Interviewer: The target is a Cyanovirin-N domain-containing protein from Apiospora.

Target sequence: MQAFRIFVAIFLGITSVAADSSSGNFTSNCPIWFLNDAGTQLTAKCNDDNWMPTCSQLDLNQCFEDDNGSLRWAASGNAFNGGNGCSSCKMTGYASIQCSCLSDDGKTSGNSVKDLNENIHNHNGYLGCFNATAANCTRSD

Starting nanobody, numbered sequentially along the chain: DVQLQASGGGSVQAGGSLRLSCVASQNISRFPYLGWYRQVPGSQRERVALIYNGRTKYAGSVEGRFTISRDNAKNSIYLQMNNLKPEDSAVYYCRAEDWDEYWGQGTQVTVSS

Designer: All structures and binding effects here are computed, not measured.

Interviewer: The first mutant combines Y33S and Y52R. The binder's Tyr33, in CDR1, rests on target Pro31 and Pro53 and hydrogen-bonds to target Asn47, which its CDR2 Tyr52 also touches. What happens?

Designer: Predicted binding is far weaker, with no reliable pose. Removing both rings probably costs packing, though neither edit can be blamed separately.

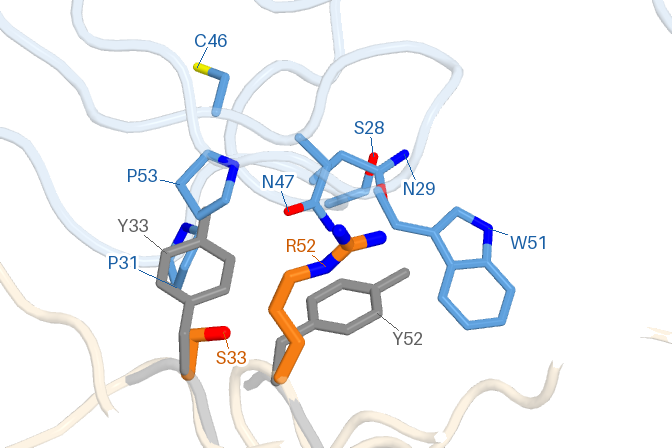
Y52R and Y33S laid onto the parent's pose, with old side chains gray, new ones orange, and target residues including Pro31, Asn47 and Pro53 blue. Dashes in these pictures mark polar contacts in a single prediction; the discussion ignores those that don't recur across predictions.

Interviewer: What about N53D with D100Y? The binder's Asn53, in CDR2, grazes target Thr27, Ser28 and Pro31, while its CDR3 Asp100 has no lasting contact.

Designer: Computed binding is about level, so the parent stays. Asp53 only brushes target Ser28, and Tyr100 target Lys45. Both positions seem too peripheral to matter much here.

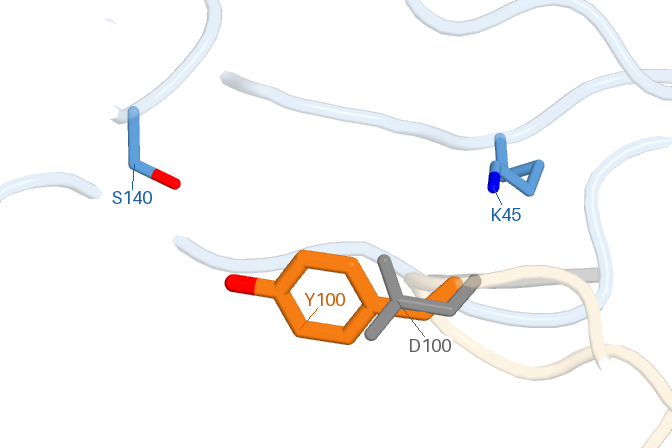
D100Y with target Lys45 and Ser140.

Interviewer: And Y33F with E97D? Binder Tyr33 loses the hydroxyl available to target Asn47, and CDR3's Glu97, salt-bridged to target Lys45, gets shorter.

Designer: The pair is predicted to strengthen binding and becomes the parent. Phe33 lies against target Pro31, Lys45, Cys46, Asn47 and Pro53. Asp97 keeps the salt bridge and touches target Pro53, while binder Tyr37 and Arg47 gain hydrogen bonds to the target backbone. This suggests a closer fit, without showing which edit provides it.

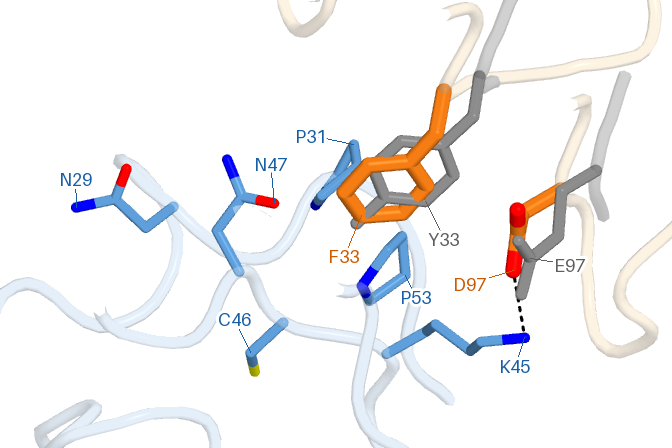
Y33F and E97D with target Pro31, Lys45, Asn47 and Pro53.

Interviewer: How do F33L and W99I fare? Phe33 covers that patch, and CDR3's Trp99 spans target strand residues Ile32 to Phe34, Thr43 to Lys45, and Cys55.

Designer: Computed binding goes down sharply, and the binder has no dependable placement. Smaller, branched side chains probably cannot cover what the flat rings do.

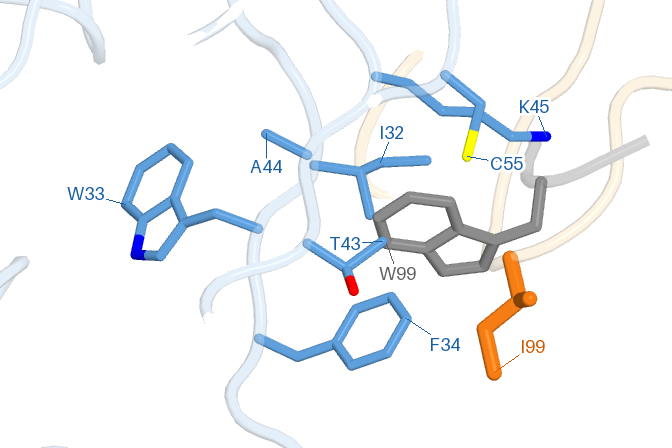
W99I with target Ile32, Trp33, Phe34 and Lys45.

Interviewer: D97E restores the longer acid where binder Asp97 meets target Lys45 and Pro53. Does length matter?

Designer: Predicted binding is weaker. Glu97 keeps both partners, including the salt bridge, and binder Arg95 gains contact with target Met52, so the contacts don't explain the loss. The shorter acid may hold its charge in place more easily.

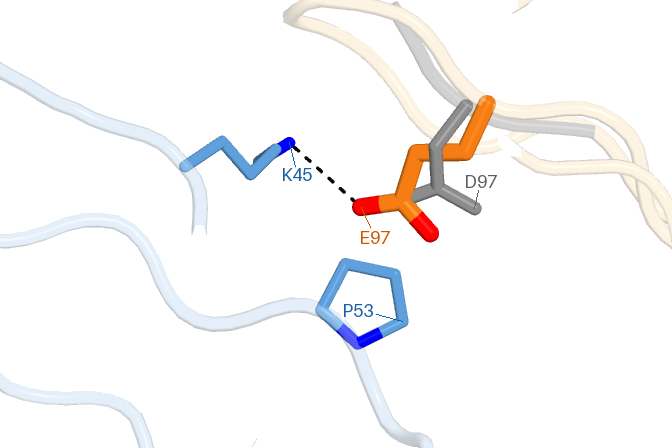
D97E with target Lys45 and Pro53.

Interviewer: Take F33L with E101P. Binder Phe33 occupies the patch between target Pro31 and Pro53, and CDR3's Glu101 skims target Lys45.

Designer: This mutant is predicted to weaken binding greatly, and its pose is uncertain. Leucine may lose packing, and proline may distort the loop by restricting its backbone.

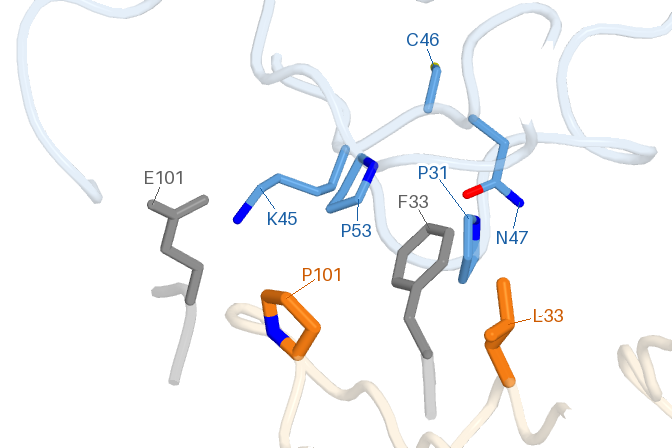
F33L and E101P with target Pro31, Lys45, Asn47 and Pro53.

Interviewer: What does N53D do alone? In this parent, binder Asn53 touches target Pro31 and hydrogen-bonds to the backbone of target Thr27 and Ser28.

Designer: Predicted binding hardly moves, and the edit is not kept. Asp53 loses those bonds and just grazes target Pro31. Aspartate lacks the amide's hydrogen-bond donor, but those bonds apparently contribute little.

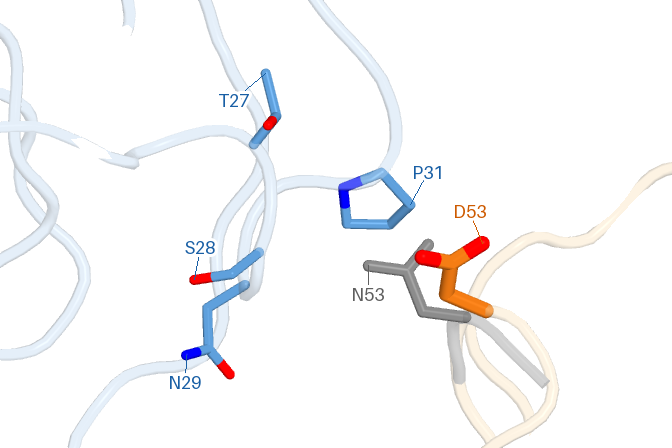
N53D with target Thr27, Ser28, Asn29 and Pro31.

Interviewer: And F33L with Y52V? Alongside Phe33 on its patch, this changes binder Tyr52, which now touches and hydrogen-bonds to target Asn29.

Designer: Computed binding goes down. Leu33 reaches only target Pro31, and Val52 touches target Asn29 without the hydrogen bond. Binder Asp97 also loses its salt bridge, so the smaller side chains may let the interface shift.

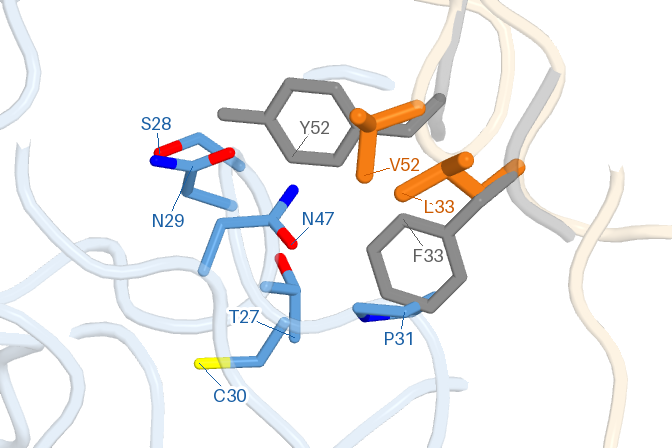
Y52V and F33L, with the parent laid onto the new pose, beside target Asn29, Pro31 and Asn47.

Interviewer: Consider K57S with D98Q. The binder's Lys57, in CDR2, leans on target Trp51, and its CDR3 Asp98 makes a backbone hydrogen bond to target Lys45.

Designer: Predicted binding is much weaker, and no trustworthy pose emerges. Serine lacks lysine's long chain for lying along a ring. Glutamine could still make the backbone bond but might reshape CDR3, so either edit could be responsible.

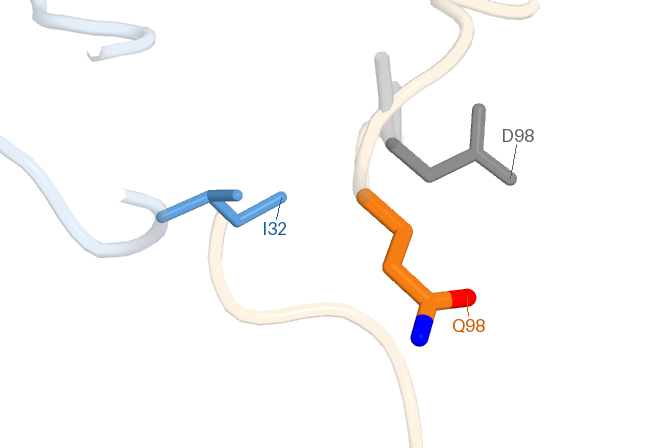
D98Q with target Ile32.

Interviewer: What about F33L by itself, replacing the ring against target Pro31, Lys45, Cys46, Asn47 and Pro53?

Designer: Computed binding falls steeply, leaving the pose unresolved. Leucine is hydrophobic too, so the patch appears to need the ring's breadth. This edit could suffice to explain the losses in the pairs containing it.

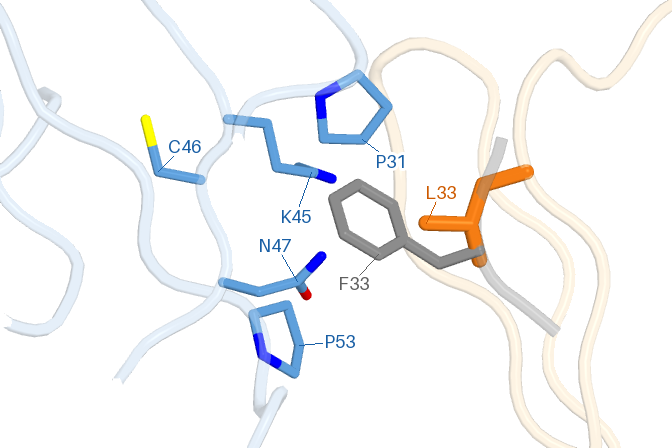
F33L with target Pro31, Lys45, Cys46, Asn47 and Pro53.

Interviewer: Y52T puts a small hydroxyl side chain where binder Tyr52 touches and bonds to target Asn29. What follows?

Designer: Predicted binding is stronger, and this becomes the parent. Thr52 sits against target Pro31 and hydrogen-bonds to target Asn47. Its short branch seems to suit this spot, offering a methyl for packing and a hydroxyl for the amide.

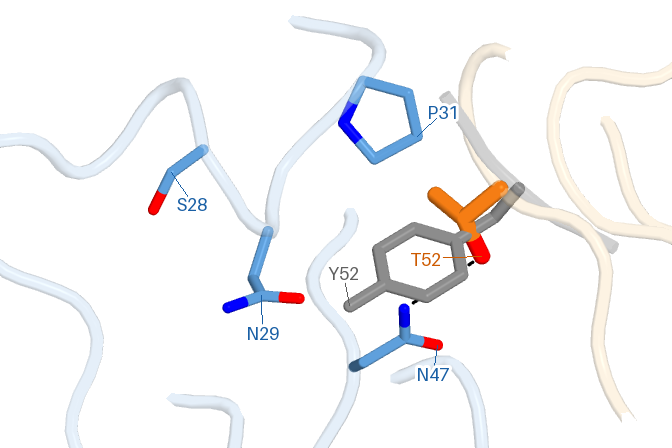
Y52T with target Ser28, Asn29, Pro31 and Asn47.

Interviewer: F33Y returns a hydroxyl to the binder ring lying on target Pro31, Lys45 to Asn47, and Pro53. How does that go?

Designer: It is predicted to weaken binding substantially. Tyr33 hydrogen-bonds to the backbone of target Trp51 but packs only against target Pro53, and binder Thr52 loses both its partners. Accommodating the hydroxyl may displace the ring and its neighbors.

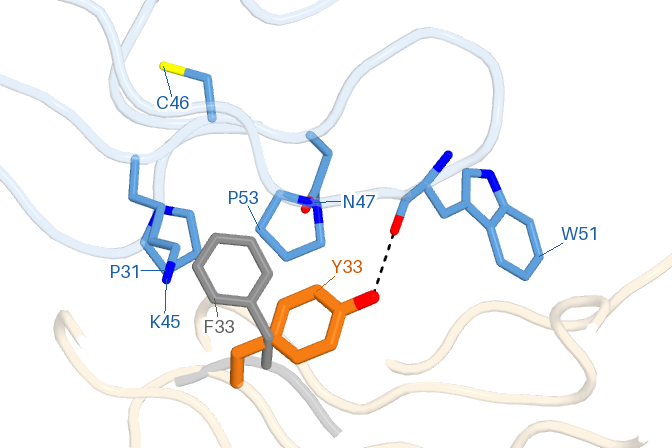
F33Y with target Pro31, Asn47, Trp51 and Pro53.

Interviewer: Suppose that F33Y edit comes with T52V. Binder Thr52 touches target Pro31 and bonds to target Asn47, and valine has its shape without the hydroxyl.

Designer: Computed binding is again far lower. Val52 keeps target Pro31 but cannot make the hydrogen bond. Tyr33 retains most of the ring's contacts and bonds to the backbone of target Lys45, so lost ring packing cannot explain both tyrosine mutants. Burying a polar group there may itself be costly.

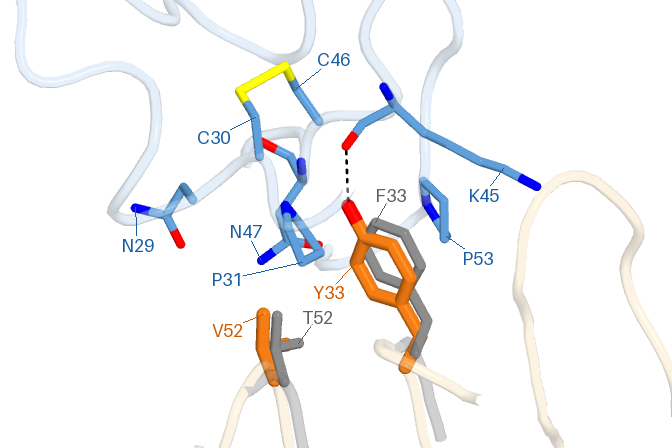
F33Y and T52V with target Pro31, Lys45, Asn47 and Pro53.

Interviewer: What of W99F? Binder Trp99 covers the target strands around Ile32, Phe34 and Thr43, with a backbone hydrogen bond to target Lys45.

Designer: Predicted binding is essentially unchanged, and the parent keeps tryptophan. Phe99 preserves that bond and all the packing except with target Thr43, though some hydrogen bonds elsewhere disappear. A smaller aromatic ring seems sufficient.

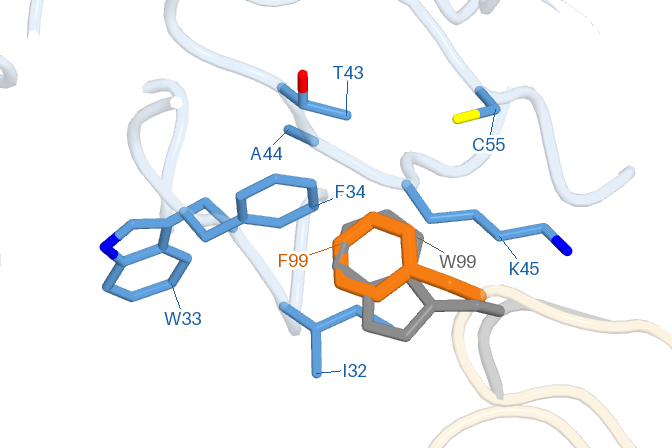
W99F with target Ile32, Phe34, Thr43 and Lys45.

Interviewer: And N53D with Y58M, both in CDR2? Binder Asn53 now rests on target Pro31, while binder Tyr58 only brushes target Trp51.

Designer: Computed binding goes up, and both edits are kept. Asp53 stays on target Pro31, and Met58 has no persistent contact. Binder Thr52 gains packing with target Asn47 and Trp51, while binder Tyr37 and Arg47 lose hydrogen bonds. CDR2 may settle differently, but the contacts give no clear cause. N53D was neutral in an earlier parent, and Y58M is never tested alone, so the credit belongs to the pair.

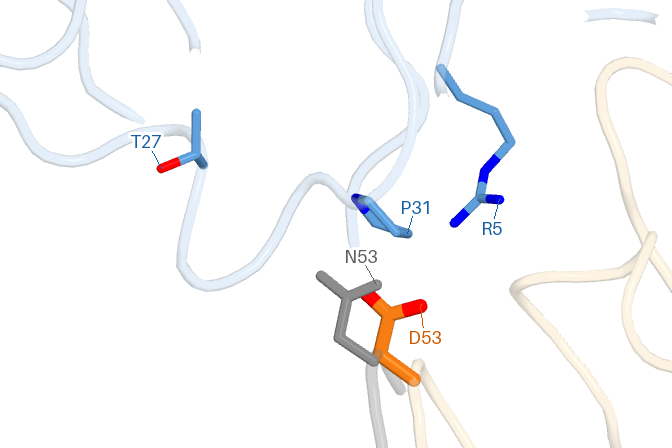
N53D with target Arg5, Thr27 and Pro31.

Interviewer: How about W99V, where the binder's tryptophan spans target Ile32 to Phe34, Thr43 to Lys45, and Cys55?

Designer: Predicted binding is far weaker, without a credible pose. Since phenylalanine is tolerated, valine is probably too small to cover these strands.

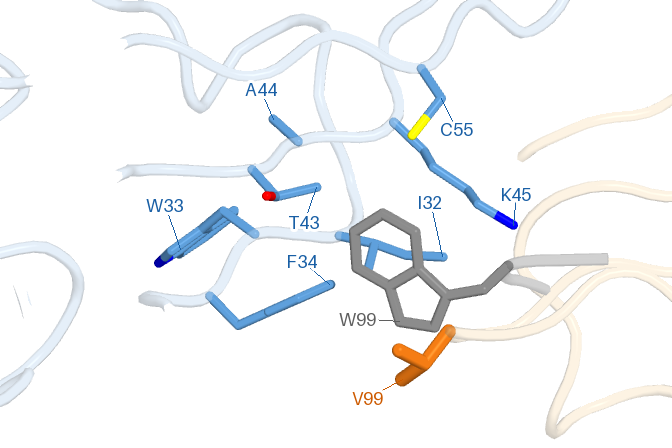
W99V with target Ile32, Phe34, Lys45 and Cys55.

Interviewer: Which design comes out best overall?

Designer: The one carrying Y33F, Y52T, N53D, Y58M and E97D. Its predicted binding is far stronger than the starting nanobody's, and its interface is modelled with confidence.

Final sequence: DVQLQASGGGSVQAGGSLRLSCVASQNISRFPFLGWYRQVPGSQRERVALITDGRTKMAGSVEGRFTISRDNAKNSIYLQMNNLKPEDSAVYYCRADDWDEYWGQGTQVTVSS

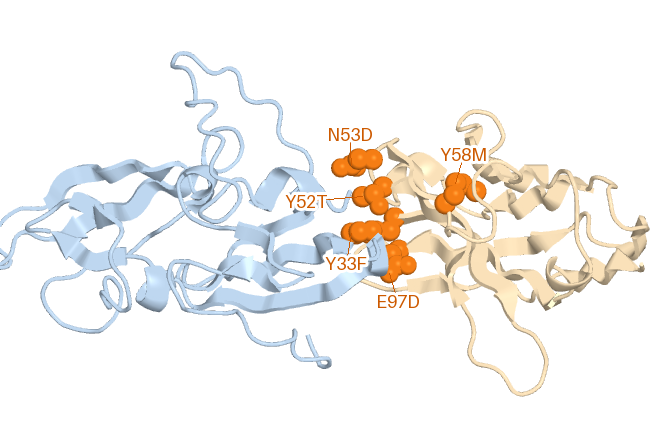
The whole final complex, with the target pale blue, the binder pale orange, and side chains that differ from the start as orange spheres.

Interviewer: So what does this target want from a binder?

Designer: The predictions favor two aromatic anchors on the binder: phenylalanine at 33, between target Pro31 and Pro53, and tryptophan or phenylalanine at 99, across the target strands. They prefer aspartate to glutamate at 97, facing target Lys45, and threonine at 52, touching target Pro31 and hydrogen-bonding to target Asn47. Binder Leu50, Arg55 and Lys57 lie against target Trp51, and binder Asp53 and Met58 are favored together.

The predictions argue against leucine or tyrosine at 33, valine at 99, and combining K57S with D98Q. On this surface, a well-fitted ring appears to be worth more than an extra hydrogen bond.